The starting design was an 83-residue helical minibinder modelled against a bacterial peptidyl-prolyl cis-trans isomerase. Its fourth helix lay against the target, with support from the first and second.

Target sequence: MNIKLIAFLGASAAALAHAQAPAPSKPADTKAATASATPSKEASKVITTASGLKMEDTKVGTGAEAKAGQLATVHYTGWLWVDGKRGNKFDSSKDRGEPFGFPLGGGRVIKGWDEGVQGMKIGGTRILTIPPELGYGARGAGGVIPPNATLQFEVELLGVK

Starting binder sequence: SEELERFLNRQFEETMELFPEKYRKYAERLKRLIRRLLREGKSAGEIRRRAEEALKKMPLSPERKYLLAYAMEMTLAFRAELQ

Modelled complex:
Amino acid sequence: MNIKLIAFLGASAAALAHAQAPAPSKPADTKAATASATPSKEASKVITTASGLKMEDTKVGTGAEAKAGQLATVHYTGWLWVDGKRGNKFDSSKDRGEPFGFPLGGGRVIKGWDEGVQGMKIGGTRILTIPPELGYGARGAGGVIPPNATLQFEVELLGVK
Amino acid sequence: SEELERFLNRQFEETMELFPEKYRKYAERLKRLIRRLLREGKSAGEIRRRAEEALKKMPLSPERKYLLAYAMEMTLAFRAELQ
Repeated sequence: MNIKLIAFLGASAAALAHAQAPAPSKPADTKAATASATPSKEASKVITTASGLKMEDTKVGTGAEAKAGQLATVHYTGWLWVDGKRGNKFDSSKDRGEPFGFPLGGGRVIKGWDEGVQGMKIGGTRILTIPPELGYGARGAGGVIPPNATLQFEVELLGVK
Repeated sequence: SEELERFLNRQFEETMELFPEKYRKYAERLKRLIRRLLREGKSAGEIRRRAEEALKKMPLSPERKYLLAYAMEMTLAFRAELQ
């Protein structure tokens, strides 16, 4: 069974569709890069998973670890990623003052979030650079995310339950 | 069927619990549209198209629209299994 909603709703800011995986469909990538930037730009803090997701912990949290099956609550900011740099900001929960909650690993958010938020600890901040196949794909999201966009999110884990 | 409509209600109720109160009316509006189209026997493709049109007009973040679209797709998949 495939979650095809993203393909059909891409112009309306709908999320990427794919088969609803029986498993969360992503290996938890726990190889967090250190949050400290080696002053010369610590590129080795960026971990690339087998799926192509890039992750960088800018702050490692001290609280409970986020695991598939839990309800995760985050603040986030999302940018288009253009030519190796942050482009336009397309969304931020901080701008609305409203944390965002979602069932982690359930296919209810883009794949890059389901993979990338796992293993974060409460209080941590992780940067996710998400290729289109783990994001909103060829359809994009209605006027805010163009087709085939690579995205970057800064995600702060506020809670799990 | 009653089973399908119970499933639809459960999917959207679970999703609304993730929403701040002020946005729940949009989830209710989409649920009502989908319920009507299911009762009319519309194809999954027609339902998706109509849902996309409705979602486009709603003042929701892409992430919240994704949650609603998921609830719809689970319901469509469930209908397909009942057939």

On helix 4, binder E63, R64, Y66, L67 and Y70 faced a surface that included the target's aromatic Y76, F100, W113 and Y136 and its G107 to I110 loop. Binder K22 and Y23 met target E98, while binder E14 and L18 reached target R108 and P103, respectively. All structures and binding outcomes described here were computed, not measured. Each variant changed the binder in the parent sequence, meaning the best design up to that point.

The change R64->Y replaced a helix 4 arginine that rested on target F100, close to target R96. Predicted binding was improved, and the variant became the parent sequence. The tyrosine kept the F100 contact, and a shift in pose brought binder P62 against target I145. Removing a positive charge near R96 probably relieved repulsion.

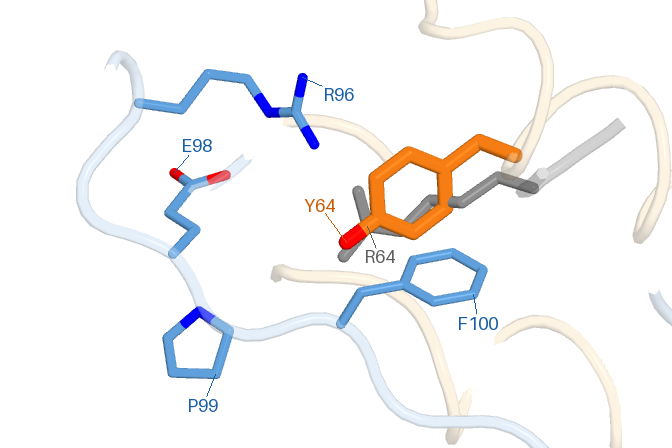
R64->Y beside target R96, E98, P99 and F100, with the old side chain in gray, the new one in orange and target residues in blue. In every panel, a dashed line is a polar contact in that particular model; a bond that most other predictions lack is treated as absent in the text.

Farther along helix 4, A77->E altered a residue with no persistent target contact. Predicted binding was unchanged, and the alanine was retained. The glutamate found no steady partner either, which may explain why its charge mattered little.

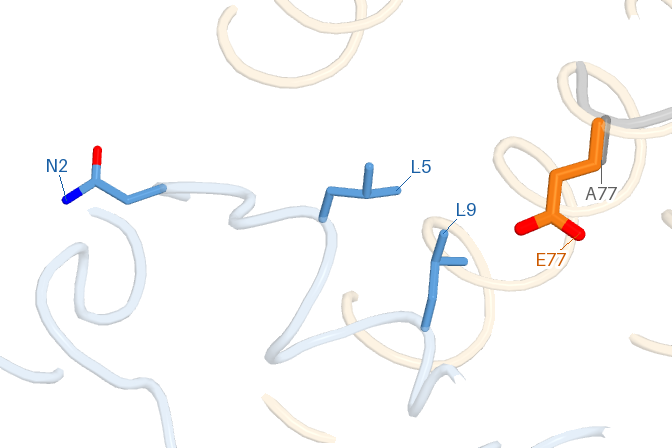
A77->E with target N2, L5 and L9.

P20->V and K22->Y were made together, at a loop proline that grazed target E98 and a helix 2 lysine that formed a salt bridge with it. The pair was strongly disfavored by the calculation and was dropped. The binder could no longer be placed reliably. Loss of the charge pair or of proline's rigidity could be responsible, but the changes were not tested separately.

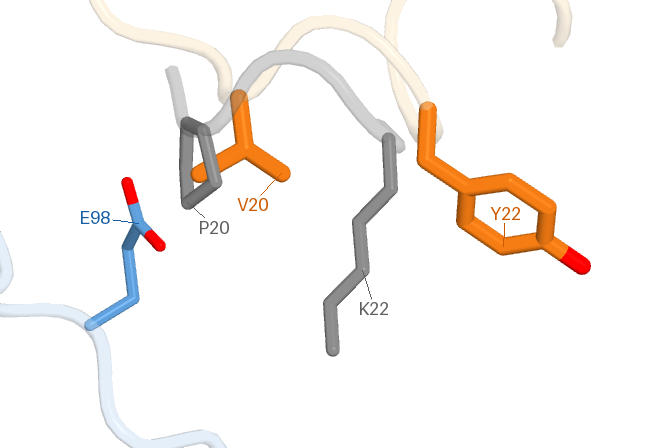
P20->V and K22->Y with target E98.

Another variant combined E63->L and Y70->F on helix 4. Binder E63 had hydrogen-bonded to target Y76 and touched F100 and W113, close to the acidic D91, while binder Y70 lay against target L9, G107 and R108. The combination was expected to enhance affinity, and both changes were carried forward. The leucine still touched Y76, F100 and W113, the phenylalanine kept G107 and R108, and binder E52 gained a salt bridge to target R139. Taking a carboxylate out of an aromatic site beside D91 plausibly helped, although this variant alone could not assign the credit.

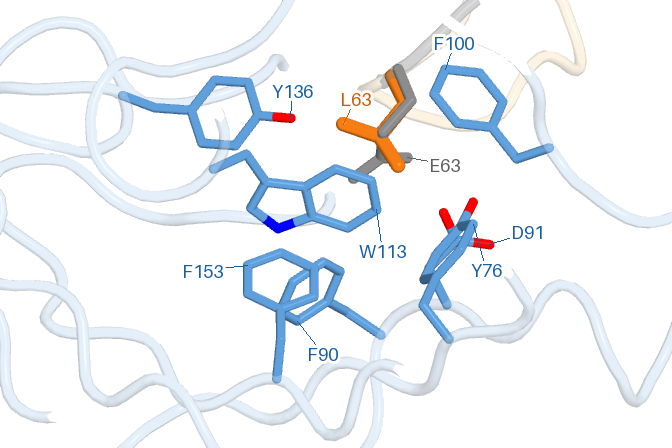
E63->L among target Y76, D91, F100, W113 and neighboring aromatic residues.

F70->M exchanged the ring lying on target G107 and R108 for a flexible chain. Predicted binding was much weaker, so the phenylalanine stayed. Methionine touched only R108. Among other rearrangements, binder L18 left target P103, and target R139 traded binder E52 for E73 while coming near the like charge of binder R48. A flat ring may seat the helix on the target loop better than methionine can.

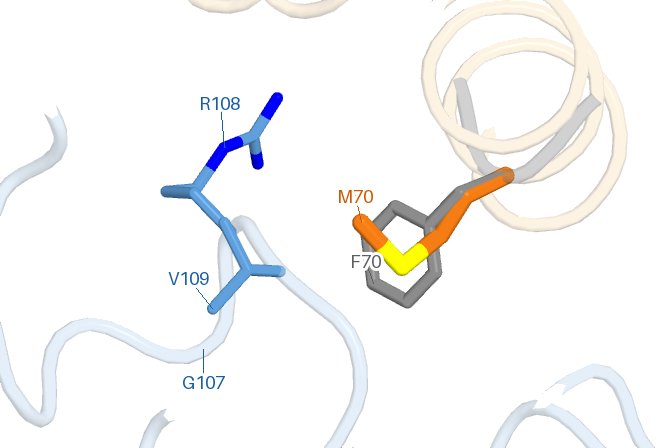
F70->M with target G107, R108 and V109, the old binder overlaid on the new pose.

F70->Y returned the original tyrosine to the same site over target G107 and R108. The calculation showed no clear preference, and the parent sequence stood. Both contacts persisted, suggesting that the hydroxyl mattered little. Because this reversion isolated E63->L, it also traced the earlier gain to that change.

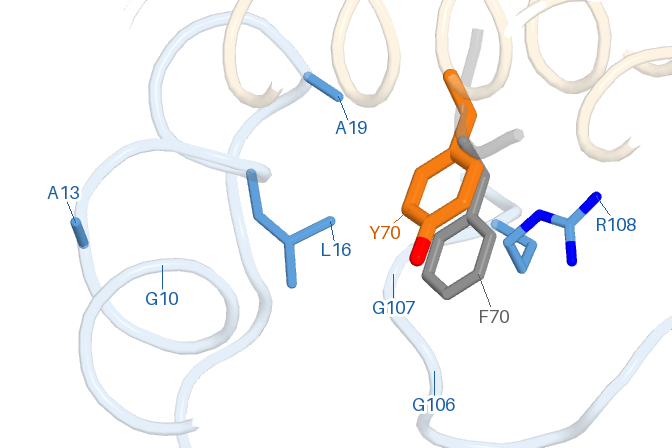
F70->Y with target residues including G106, G107 and R108.

Y66->I replaced a helix 4 tyrosine that hydrogen-bonded to the backbone of target G10 and contacted target A14, R108, V109, I110 and Y136. The change was predicted to weaken binding greatly and was discarded. In a shifted pose, isoleucine reached only target Y136 and A141, and binder E52 and P62 lost contacts as well. The shorter, branched side chain probably could not span the site that the tyrosine had filled.

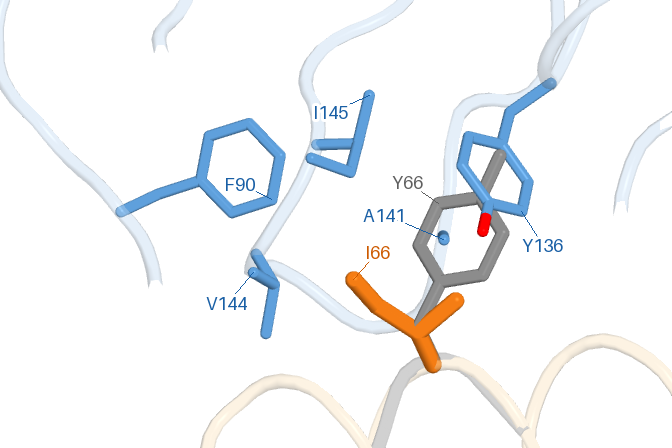
Y66->I with target F90, Y136, A141, V144 and I145, the old binder overlaid on the new pose.

On helix 3, R48->I changed an arginine that leaned on target L16. Predicted binding stayed about the same, and the change was not adopted. Isoleucine only brushed target K4, consistent with a peripheral position.

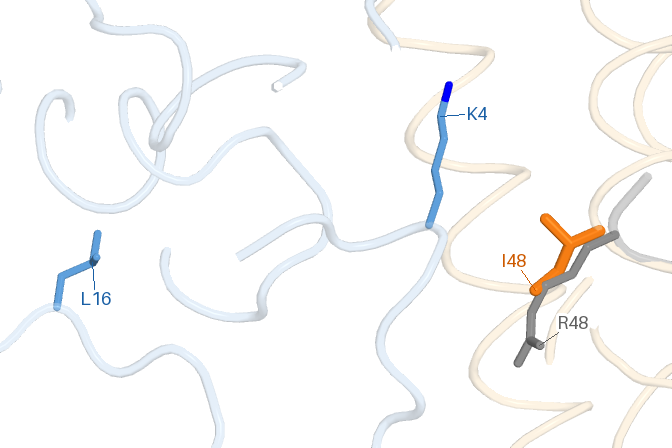
R48->I with target K4 and L16.

P62->V was paired with Y66->L on helix 4. The proline had touched target D91, Y136, A141, V144 and I145, and the tyrosine had contacts including target R108 to I110 and Y136. Predicted binding was sharply reduced, and neither change was kept. No dependable bound arrangement emerged. Loss of the ring would fit the Y66->I result, but removing the proline may also have contributed.

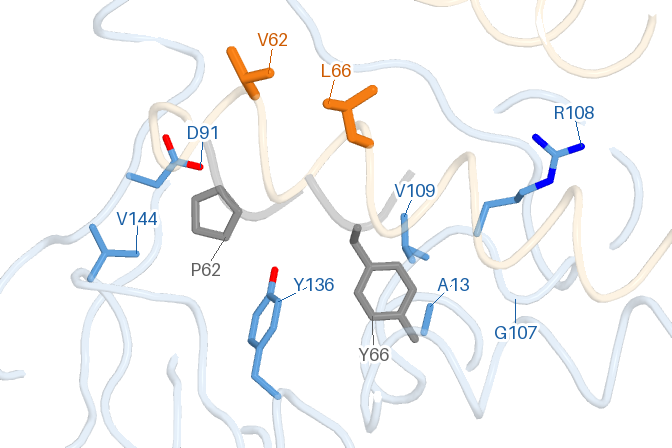
P62->V and Y66->L overlaid on the earlier design's pose, with target residues including D91, R108, V109 and Y136.

Y64->W enlarged the binder ring resting on target F100. This was expected to reduce affinity, and tyrosine was retained. Tryptophan still touched F100, but the pose moved, perhaps because the bulkier indole did not fit the existing arrangement.

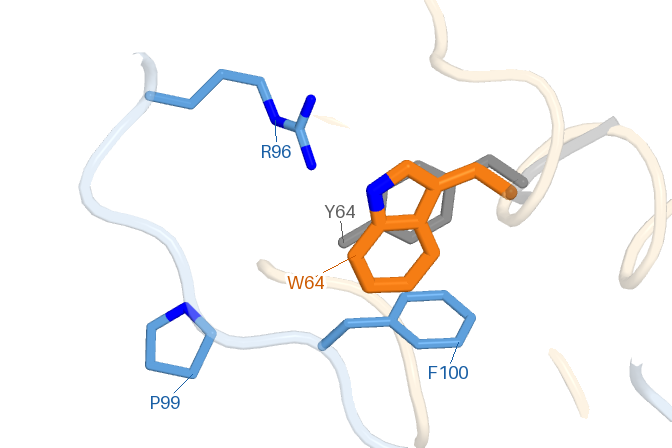
Y64->W with target R96, P99 and F100.

F70->H and M74->F together altered the helix 4 ring on target G107 and R108 and the methionine one turn away, which touched target I6. The calculation disfavored the variant, and it was set aside. Histidine lay against R108 and hydrogen-bonded to it but lost G107, while the new phenylalanine only skimmed target L9. Poorer packing at either position could have accounted for the result.

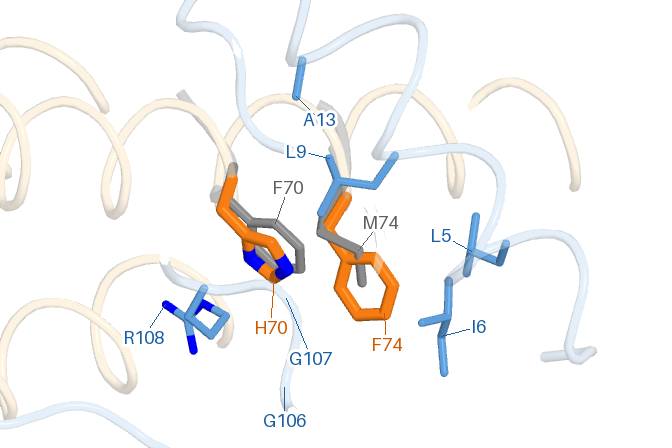
F70->H and M74->F with target residues including I6, L9, G107 and R108.

M72->Y replaced a helix 4 methionine in contact with target L16. Predicted affinity was essentially unaltered, and the parent sequence was kept. The pose shifted and the tyrosine had no lasting partner, so the L16 contact appeared dispensable.

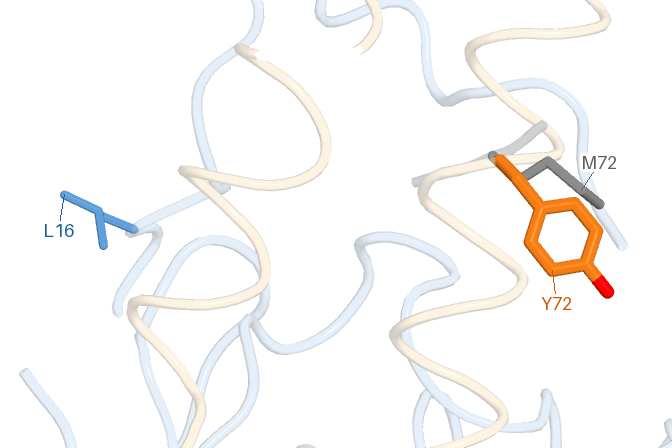
M72->Y with target L16.

On helix 1, L18->M changed the leucine that sat against target P103. Predicted binding was far weaker, and the change was rejected. Methionine kept that contact, but the binder moved: its K22 lost the salt bridge to target E98, and its Y23 and P62 met target R96 and F90, respectively. Leucine's branched shape may help hold the binder in register, although the local contact alone did not explain so large an effect.

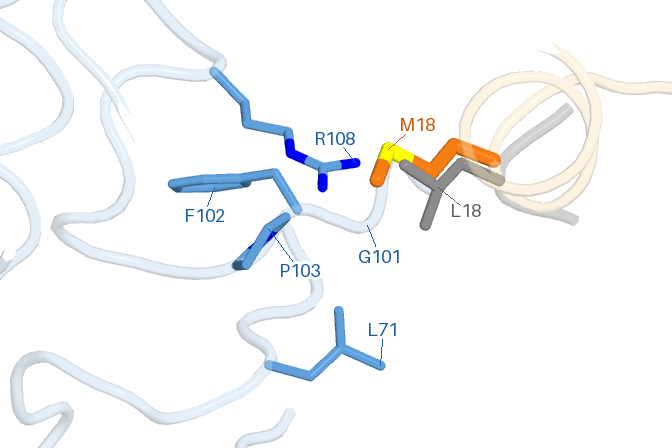
L18->M with target L71, G101, F102, P103 and R108.

L63->N put a small, neutral amide in place of the leucine touching target Y76, F100 and W113. The change was predicted to strengthen binding and entered the parent sequence. Asparagine hydrogen-bonded to Y76 and stayed against F100, although the W113 contact disappeared and binder P62 left target Y136. It probably recovered the polar interaction of the original glutamate without bringing a negative charge near target D91.

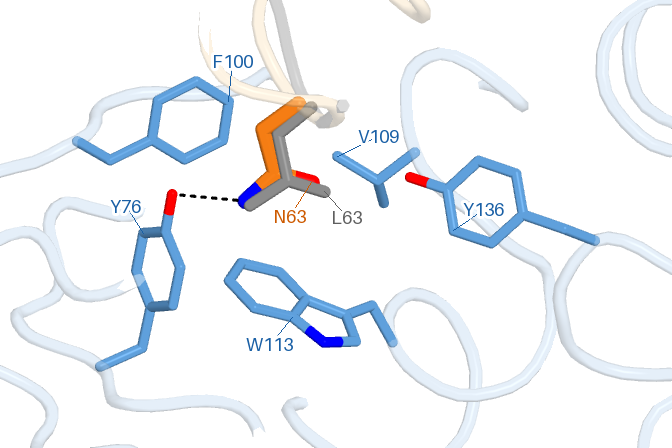
L63->N with target Y76, F100, V109, W113 and Y136.

Y23->I removed the helix 2 tyrosine that hydrogen-bonded to target E98. Predicted binding fell steeply, and the tyrosine remained. The variant could not be positioned with confidence. An isoleucine side chain cannot form that hydrogen bond, and losing the ring may also have disturbed the binder's own packing.

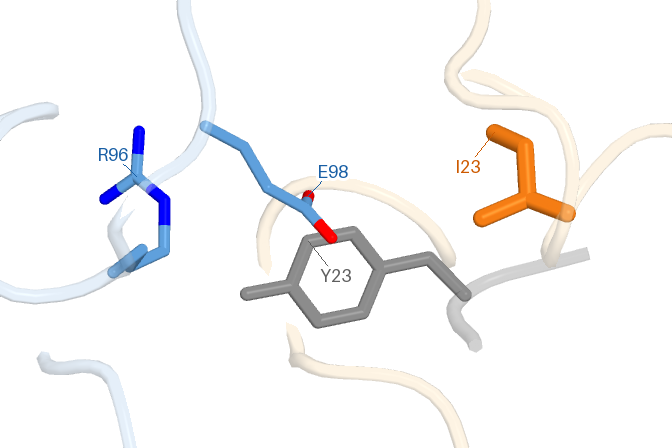
Y23->I with target R96 and E98.

F7->M altered a helix 1 residue that touched target M1. It was neither favored nor disfavored by the calculation and was not taken forward. The methionine made no stable contact, suggesting that this interaction with the end of the target chain contributed little.

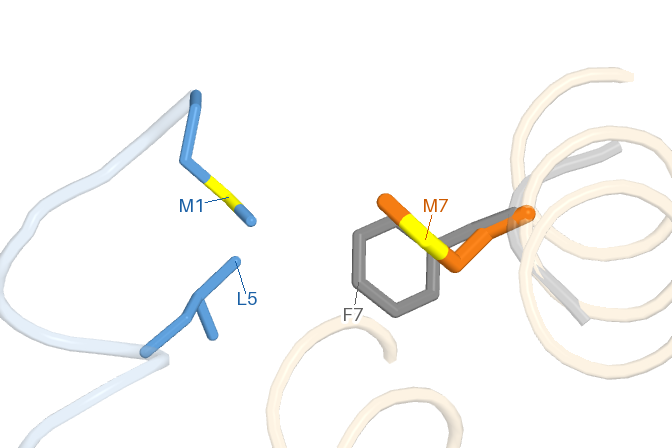
F7->M with target M1 and L5.

F70->H was also made alone, at a point when the phenylalanine contacted target L9, G107 and R108. Predicted binding was about level with that of the parent sequence, which was retained. Histidine rested on R108 and hydrogen-bonded to it, possibly offsetting the contacts that binder P20, P62 and M74 lost as the pose shifted. This pointed to M74->F as the liability in the earlier pair, though the two parent sequences differed at position 63.

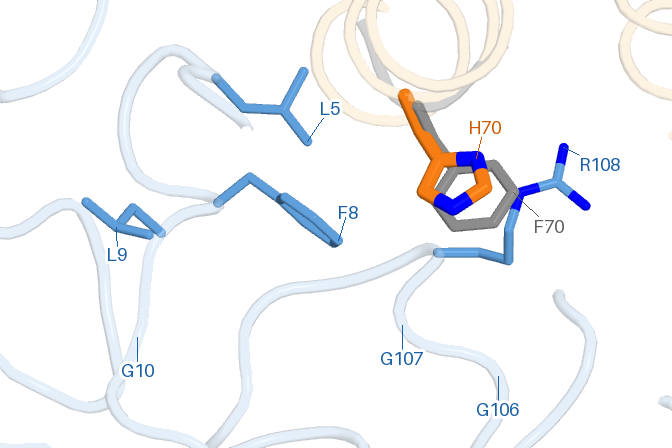
F70->H with target residues including L9, G106, G107 and R108.

Y23->L and E73->K jointly replaced the tyrosine bonded to target E98 and a helix 4 glutamate lying against target L9. The pair was expected to reduce affinity severely and was not kept. No trustworthy pose was obtained. The resemblance to Y23->I suggested that losing the tyrosine was involved, but an effect of the charge reversal could not be excluded.

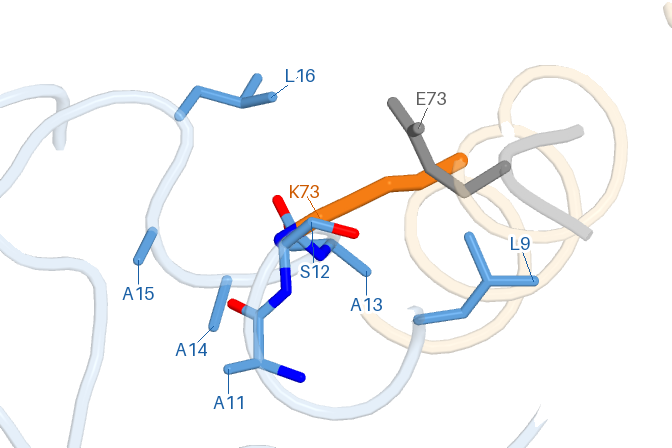
E73->K overlaid on the earlier design's pose, with target L9 and A11 to L16.

The best design overall was the one produced by L63->N, which differed from the start by E63->N, R64->Y and Y70->F. Its predicted binding was much stronger than that of the starting design, and its interface was modelled with confidence.

Final binder sequence: SEELERFLNRQFEETMELFPEKYRKYAERLKRLIRRLLREGKSAGEIRRRAEEALKKMPLSPNYKYLLAFAMEMTLAFRAELQ

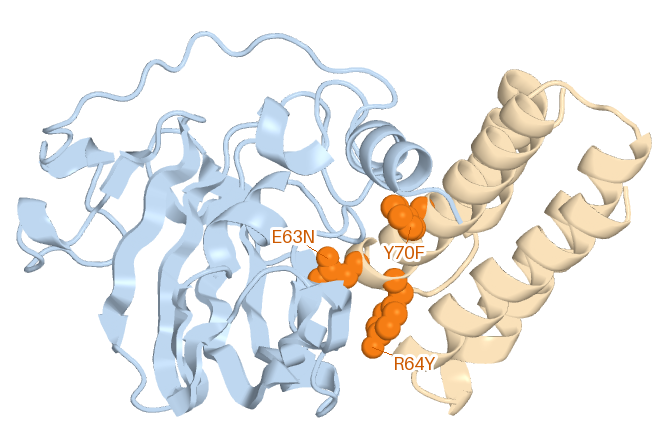
The final complex, with the target in pale blue, the binder in pale orange and side chains that differ from the start as orange spheres.

Taken together, the predictions favored a binder whose helix 4 presented uncharged, largely aromatic side chains at the center of the site. Binder position 63 did best with a neutral hydrogen-bonding partner for target Y76, and position 64 with tyrosine, rather than arginine or tryptophan, on target F100. Binder position 66 called for tyrosine across target R108 to I110 and Y136, and position 70 for a ring against target R108, whether phenylalanine, tyrosine or histidine. Around this center, the calculation favored keeping binder L18 on target P103 and binder Y23 on target E98, with less direct support for binder K22 and P62. Binder positions 7, 48, 72 and 77 tolerated the changes tried. The features to avoid, as modelled, were like charges near target D91 and R96, non-aromatic replacements at binder positions 23, 66 and 70, and changes that cost the binder its polar contacts with target E98.